# Editing a minibinder against an elongation factor G-binding protein

Our target was the C-terminal treble-clef zinc-finger domain-containing elongation factor G-binding protein from Mycobacteriales.

Target sequence: MNKYSQKQILDAFRGATRSEVKKVTFPLDFDDVDFDRREFYGWRDRKMPRRAYIVVEHDDELVALILNRAEAKPSRRAMCAWCRDVDLSEEAVLYTVRRGGSNGRRGDTLGTLVCSGFSCSKHARKLPPAFHKGTDLKAIREEQVAGLRQRVHSFVAEVLSTED

Starting binder: MKEIFILELDFKDKKGKEKRAKILAEVIEEAVDGGTAIHVRFRKDNKEASDSIVDKAVAELLKKILNQ

Structure prediction before any mutation:
């Protein structure tokens, strides 16, 4: 995705109060983030251990969301719903977000089990073992990356939707 | 696969009064090669319920999906 400043990201938050946006912290190494190799950028707040954020290009707009990390953990390691890394190389945790619509009047909360550190773009670029001569590993990687992009886009669309 | 759960959880409001919330949990499980991808939606009928009641609902739901 394109490179964005902290200010651009702060201005892109949806469904968040001004107070919530004011409390956002960025990683100390934010200036070193390689946006080119990311379908979305996610990070955990430095001060609030259950608070996290994602930012993504959605329908030609920058969208940022506030997420909350669930404290409960599954007894078995679960697959990340976004990158679907079959190696389970990163713990998947439930992140929740307040769904959009009439200022949250319905009280809906969406959640999904995803990589705890949001390393999804890295995992989607991993190549499977080549089992057959002629396996097109580049095409497989491109499908994995495209799948990640589509699933993140669908999640963001659902968060922004006002429909039931 | 889509499953629907109704969770009834007790909580205390801001005044310390005991109340009960209904949480409708919709769970979508997608079987994929090498695992299961999971999405959830929670709707509660009492906006005064704290975020901690959502955490309790998540804990109960994860037991039902991944341990059961």
């Amino acid at each position: 995705m394109n490179k964005y400043s902290q200010k651009q990201i702060l201005d892109a938050f949806r469904g968040a109060t001004r107070s919530e946006v004011k409390k956002v912290t960025f990683p100390l190494d934010f200036d070193d983030v390689d946006f080119d190799r990311r379908e979305f950028y996610g990070w955990r707040d430095r001060k609030m251990p259950r608070r996290a954020y994602i930012v993504v290009e959605h329908d030609d707009e920058l969208v940022a969301l506030i997420l909350n990390r669930a404290e409960a953990k599954p007894s078995r390691r679960a697959m990340c719903a976004w990158c679907r890394d079959v190696d389970l190389s990163e713990e998947a945790v439930l992140y929740t977000v307040r769904r959009g619509g009439s200022n949250g009047r319905r009280g809906d909360t969406l959640g999904t089990l995803v990589c705890s550190g949001f390393s999804c773009s890295k995992h989607a670029r991993k190549l499977p073992p080549a089992f057959h001569k002629g396996t097109d590993l580049k095409a497989i990687r491109e499908e994995q990356v495209a799948g990640l992009r589509q699933r993140v886009h669908s999640f963001v669309a659902e968060v922004l939707s006002t429909e039931d | 696969m889509k499953e629907i759960f109704i969770l009834e959880l007790d909580f205390k409001d801001k005044k310390g009064k005991e109340k009960r919330a209904k949480i409708l949990a919709e769970v979508i499980e997608e079987a994929v090669d090498g695992g299961t991808a999971i999405h959830v939606r929670f709707r509660k009928d009492n906006k005064e319920a704290s975020d901690s009641i959502v955490d309790k609902a998540v804990a109960e739901l994860l037991k039902k999906i991944l341990n059961q």

Every structure and binding effect here came from computational prediction rather than measurement.

## Step 1: Arg41→Ile + Val58→Asn

With Arg41→Ile + Val58→Asn in the binder, the complex was predicted to be far less stable. We kept the starting design as the parent, meaning the best design so far.

Arg41, on the binder's third strand, had lain against target Leu110 and formed a salt bridge with target Glu158. Val58, on the binder's helix, had touched target Leu94. The variant could not be placed reliably, so losing the charge, making the helix more polar, or both could have been responsible.

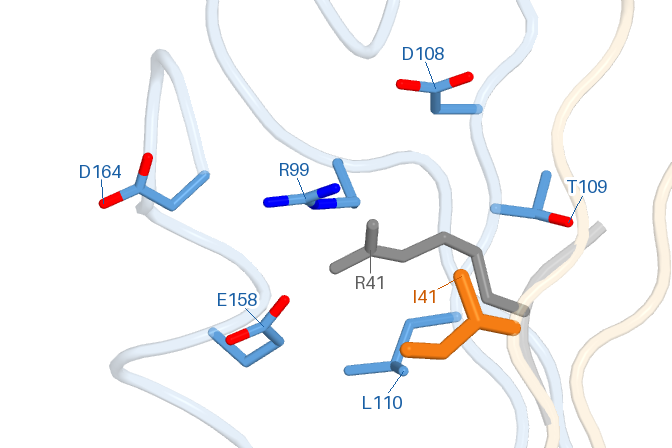
Arg41→Ile near target Arg99, Leu110 and Glu158, with the old side chain gray, the new one orange and target residues blue. The close-ups each come from a single predicted structure, whose polar contacts are dashed; the text follows the consensus of the predictions, so the two can differ.

## Step 2: Lys47→Glu + Leu62→Met

The Lys47→Glu + Leu62→Met variant looked like neither a better nor a worse binder in the prediction, so the parent stayed.

Binder Lys47, in a loop, had hydrogen-bonded to the backbone of target Arg105; glutamate only grazed target Arg106. On the helix, flexible methionine kept leucine's contact with target Ala72 and also reached Lys73, Pro74 and Leu94. Perhaps gain and loss cancelled, or neither mattered much.

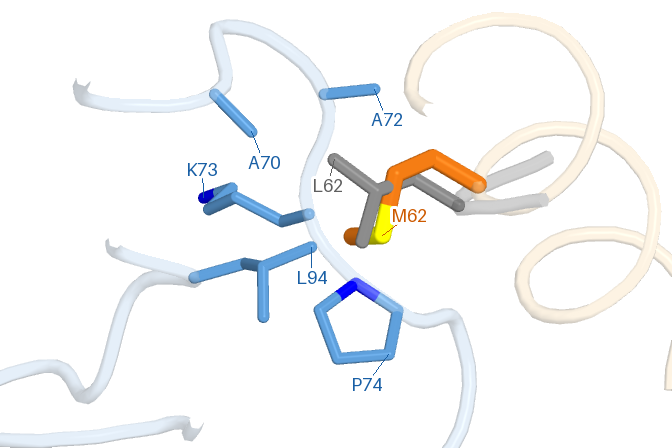
Leu62→Met near target Ala72, Lys73, Pro74 and Leu94, with the old binder laid onto the new pose.

## Step 3: Val40→Asp + Val58→Met

With Val40→Asp + Val58→Met in place, the modelled binder engaged the target far worse than the parent did, and we dropped both edits.

Both valines had touched target Leu94, and Val40 had also paired its backbone with target Gly111, as neighbouring strands do in a sheet. No dependable pose emerged. Burying a charge there would plausibly be costly, although methionine may have contributed too.

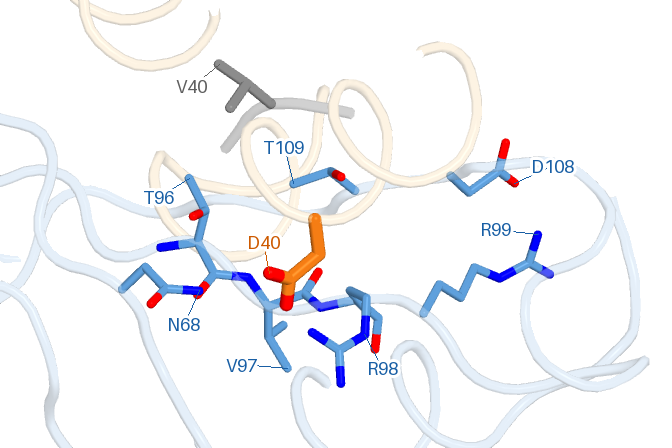
Val40→Asp near target Thr96, Arg98 and Thr109, with the variant laid onto the earlier design's pose.

## Step 4: Leu66→Gln

Once the binder acquired Leu66→Gln, the computed complex was about as stable as before, and we kept the parent.

At the end of the binder's helix, leucine had rested on target Pro74. Glutamine rested on target Ser75 instead, while binder Asn67 lost a hydrogen bond to that serine. Apparently this edge tolerated a polar residue.

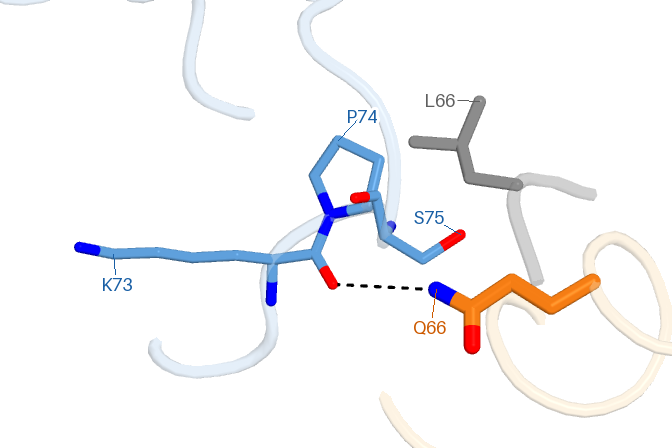
Leu66→Gln near target Lys73, Pro74 and Ser75, with the old binder laid onto the new pose.

## Step 5: Val32→Glu + Val40→Arg

The Val32→Glu + Val40→Arg variant looked like a far worse binder in the model and was discarded.

Val32, on the binder's second strand, had touched target Met79 and Arg84, while Val40 had sat against target Leu94 and Gly111. The new pose was too uncertain to interpret. I suspected that snug site 40 suited neither charge, but Glu32 was never tested alone.

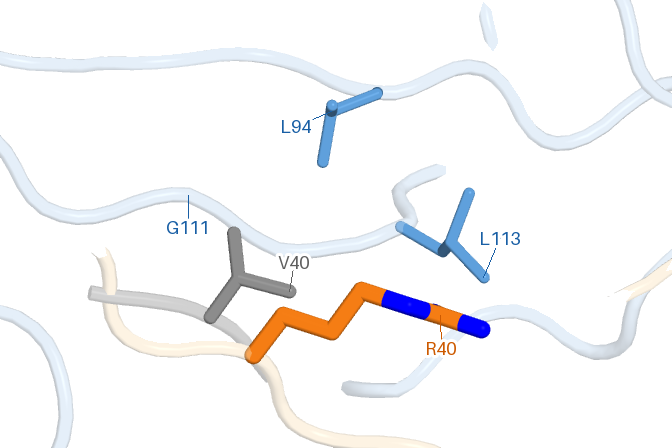
Val40→Arg near target Leu94, Gly111 and Leu113.

## Step 6: His39→Asn + Arg43→Lys

With His39→Asn + Arg43→Lys in place, the target was predicted to be engaged better, and this became the parent.

Both edits lay on the binder's third strand. Asparagine preserved histidine's hydrogen bond to target Thr112. Arg43 had formed salt bridges with target Asp108 and Asp164 but sat near positive Arg106; lysine simply lay against Asp108. Binder Ala37 also reached target Arg84. Reduced repulsion may have helped, but we could not credit either edit separately.

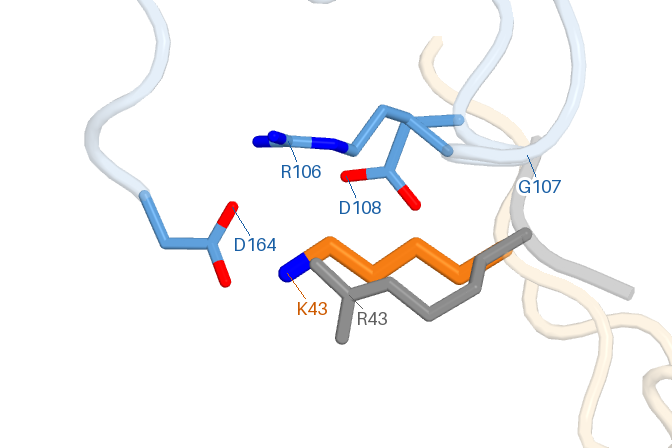
Arg43→Lys near target Arg106, Asp108 and Asp164.

## Step 7: Val32→Lys

When the binder acquired Val32→Lys, the predicted complex became more stable, and we carried the edit forward.

Valine had touched target Met79 and Arg84; lysine touched Met79 and Val86. Its long, flexible carbon chain probably let it lie along these hydrophobic residues while keeping its charge in water. The gain came even though binder Lys44 now approached the like-charged target Arg98.

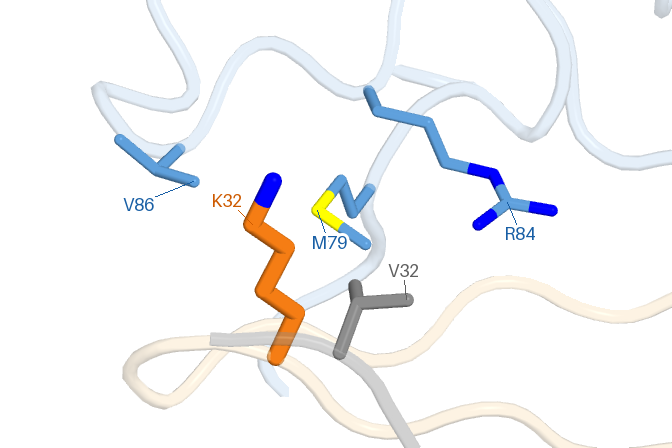
Val32→Lys near target Met79, Arg84 and Val86.

## Step 8: Asp55→Glu

The Asp55→Glu variant looked no better or worse a binder by prediction, leaving the parent unchanged.

In this parent, the aspartate on the binder's helix had no consistent partner. The longer glutamate formed a salt bridge with target Arg50, and binder Val54 met target Thr109. Why no gain? Water competes for exposed charges, which may have made the bridge worth little.

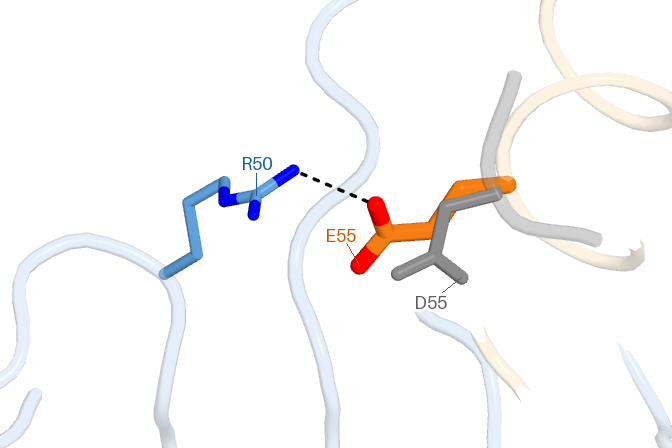
Asp55→Glu near target Arg50, with the old binder laid onto the new pose.

## Step 9: Asn39→Ser + Asp51→Trp

With Asn39→Ser + Asp51→Trp in place, computed engagement was far worse than the parent's, and we kept neither.

Binder Asn39 had hydrogen-bonded to target Thr112, and Asp51, on the helix, had formed a salt bridge with target Arg98. No trustworthy pose remained. Serine might have been too short, or tryptophan too bulky.

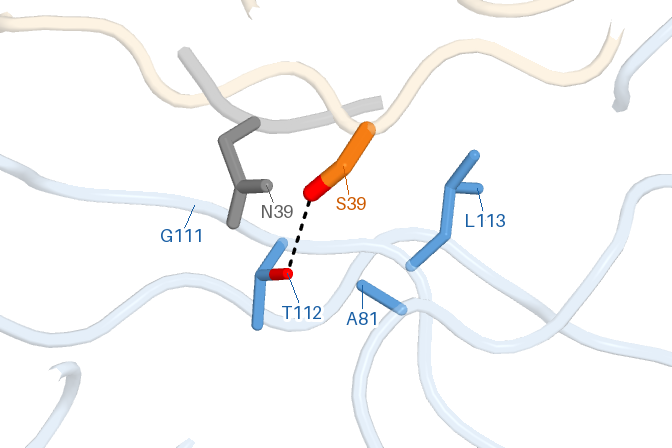
Asn39→Ser near target Ala81, Gly111, Thr112 and Leu113.

## Step 10: Asp51→Glu

After the binder acquired Asp51→Glu, the modelled complex was about as stable as before, so the parent stood.

Glutamate lost the salt bridge to target Arg98 and found no lasting replacement, while binder Lys44 moved away from that same arginine. The bridge seemed dispensable, though relief of repulsion may have offset its loss.

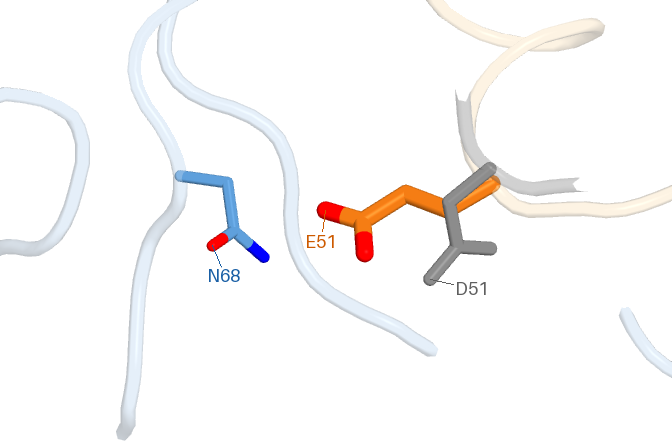
Asp51→Glu near target Asn68, with the old binder laid onto the new pose.

## Step 11: Glu30→Lys + Val40→Ile

The Glu30→Lys + Val40→Ile variant looked like a far worse binder computationally and was set aside.

Reversing the charge on the binder's second strand broke the salt bridge from Glu30 to target Arg84, although binder Glu29 took up that pairing. Ile40 kept its backbone bond to target Gly111 but no longer nestled against it. Binder Lys32 lost target Met79 and Val86, and binder Thr36 lost its backbone bond to target Arg77. Either edit could have disturbed the fit.

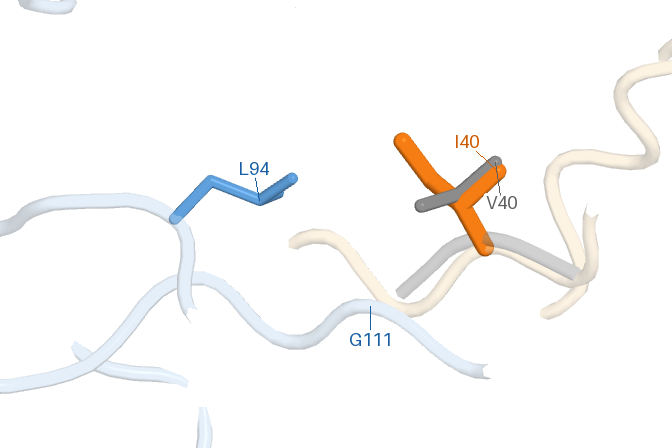
Val40→Ile near target Leu94 and Gly111.

## Step 12: Lys47→Asn + Asp55→Lys

With Lys47→Asn + Asp55→Lys in place, the target was predicted to be engaged worse, so we retained the parent.

Binder Lys47 had leaned on target Arg105, whereas asparagine only brushed Arg105 and Arg106. Neither residue at 55 made a steady contact, and binder Lys32 lost target Val86. A positive charge near target Arg50 may have hurt, but the contacts did not settle it.

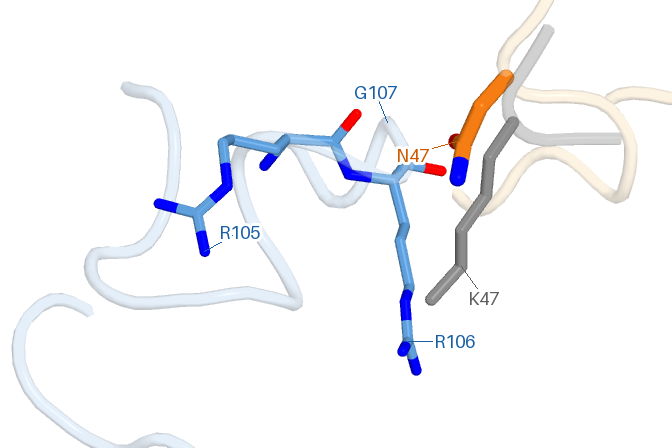
Lys47→Asn near target Arg105, Arg106 and Gly107.

## Step 13: Arg41→Gln

Once the binder acquired Arg41→Gln, the computed complex was less stable, and arginine stayed.

Glutamine still touched target Leu110 but gave up the contact with Asp108 and the salt bridge to Glu158. Binder Lys32 also lost its target contacts, while Lys44 and Val54 gained some. As in step 1, the result suggested that a long, positive side chain earned its place here, despite nearby target Arg99.

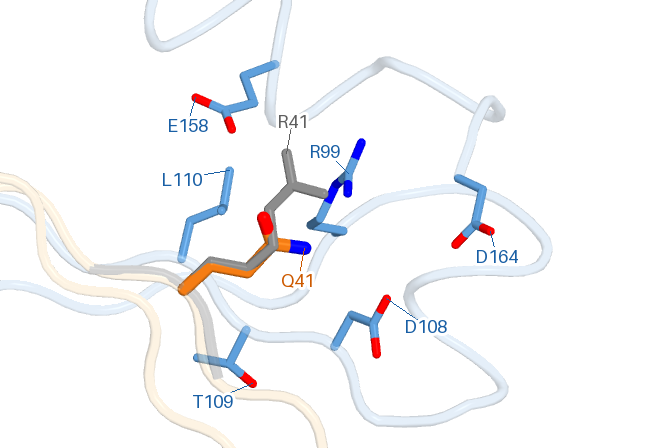
Arg41→Gln near target Arg99, Asp108, Leu110 and Glu158.

## Step 14: Lys32→Phe

The Lys32→Phe variant looked like a worse binder than the parent in the model, so we kept lysine.

Phenylalanine touched target Met79 and Arg84, as valine had, and missed Val86. Binder Thr36 also lost its backbone bonds to target Arg77 and Met79. The rigid ring may have disrupted that pairing; hydrophobicity alone did not seem sufficient.

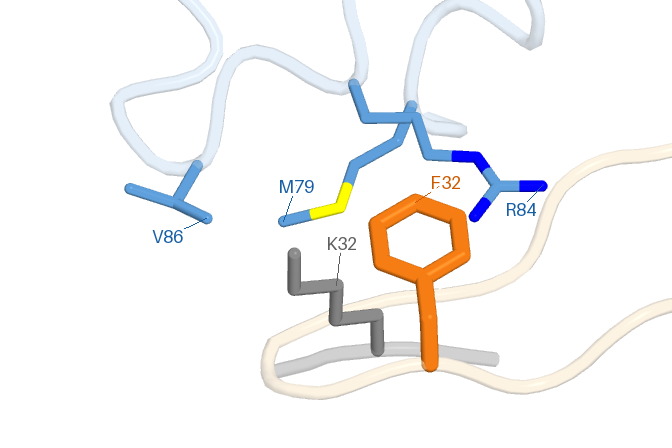
Lys32→Phe near target Met79, Arg84 and Val86.

## Step 15: Gly35→Gln + Leu66→Phe

With Gly35→Gln + Leu66→Phe in place, modelled engagement was better than the parent's, and we adopted both edits.

Gly35, on the binder's third strand, had scarcely reached the target. Glutamine lay against target Arg77 and Val86 and hydrogen-bonded to the Val86 backbone. Leu66 had touched target Pro74; phenylalanine added Arg76, Ala78 and Leu113, and its backbone bonded to Ser75. Both plausibly filled unused space, but their contributions were not separated.

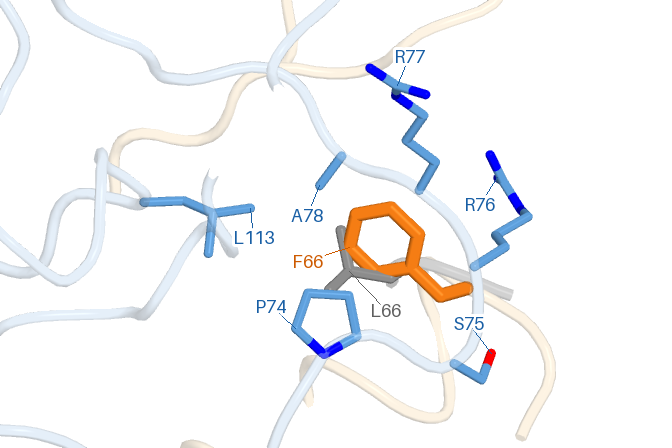
Leu66→Phe near target Pro74, Arg76, Ala78 and Leu113, with the old binder laid onto the new pose.

## Step 16: Glu30→Leu

When the binder acquired Glu30→Leu, the predicted complex became less stable, and glutamate remained.

Leucine lost the salt bridge to target Arg84 and made no steady contact of its own. Binder Asp33 and Gln35 also stopped leaning on target Val86. Together with step 11, this suggested that the acid helped anchor this end of the sheet.

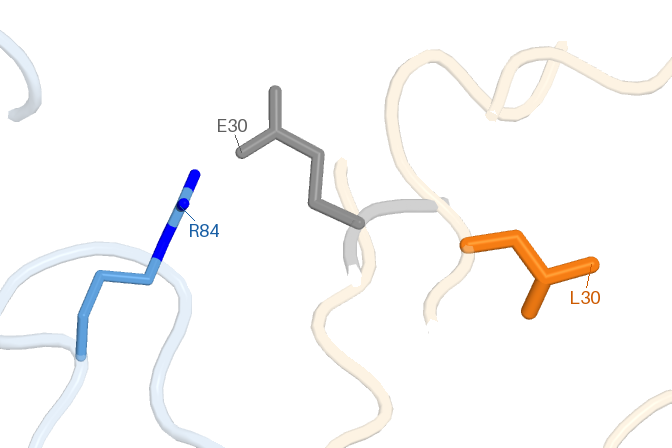
Glu30→Leu near target Arg84.

## Step 17: Asp55→Tyr + Leu62→Asp

The Asp55→Tyr + Leu62→Asp variant looked like a far worse binder by prediction and was rejected.

In this parent, binder Asp55 formed a salt bridge with target Arg50; tyrosine touched target Ala70 instead. Binder Asp62 traded leucine's contacts with target Ala72 and Lys73 for a hydrogen bond to the Ser75 backbone. Binder Gln35 also lost its bond to target Val86. Either helix edit could have been costly.

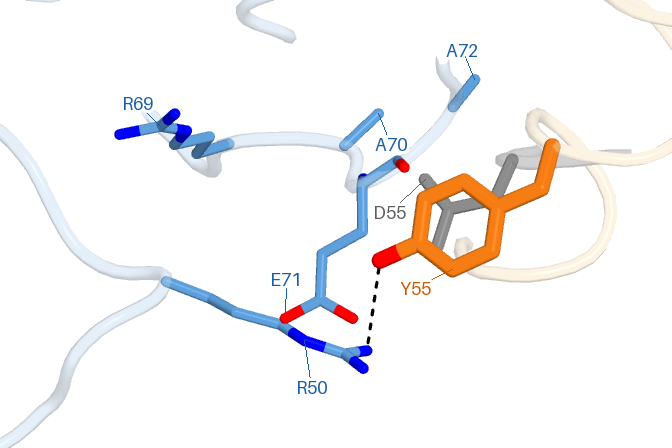
Asp55→Tyr near target Arg50 and Ala70, with the old binder laid onto the new pose.

## What this target wants from a binder

The best design came from step 15 and carried Val32→Lys + Gly35→Gln + His39→Asn + Arg43→Lys + Leu66→Phe. It was predicted to bind far better than the start, with a confidently modelled interface.

Final binder: MKEIFILELDFKDKKGKEKRAKILAEVIEEAKDGQTAINVRFKKDNKEASDSIVDKAVAELLKKIFNQ

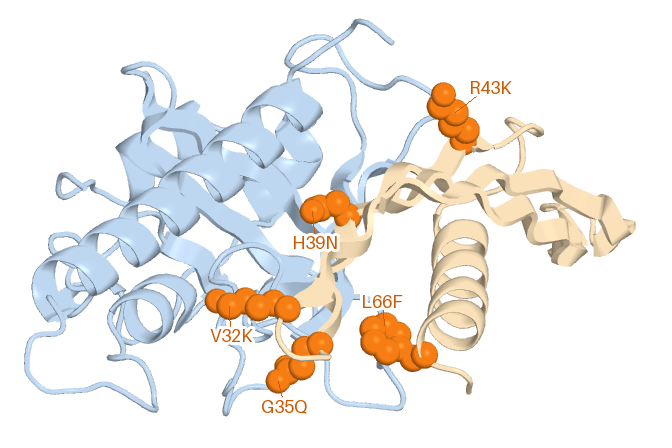
The whole final complex, with the target pale blue, the binder pale orange and side chains that differ from the start as orange spheres.

The predictions favored a binder strand whose Ile38, Val40 and Phe42 paired backbones with target Leu113, Gly111 and Thr109. Along it, they favored compact valine at 40, a hydrogen-bonding residue at 39 for target Thr112, and arginine at 41 for target Glu158. Single edits supported that arginine, glutamate at 30 for target Arg84, and flexible lysine at 32 along target Met79 and Val86. Asn39 with Lys43, and Gln35 with Phe66, were supported only as pairs.

On the binder's helix, the favored design had hydrophobic residues at 58, 62 and 66, covering target Leu94, Ala72 and Pro74. At 51 and 55, either acid served about equally well.

The predictions argued against removing the charge at binder position 30 or 41, or placing phenylalanine at 32. Replacing Val40 or Val58, putting aspartate at 62, and giving up the acids at 51 or 55 also looked risky, although each was tested only alongside another edit.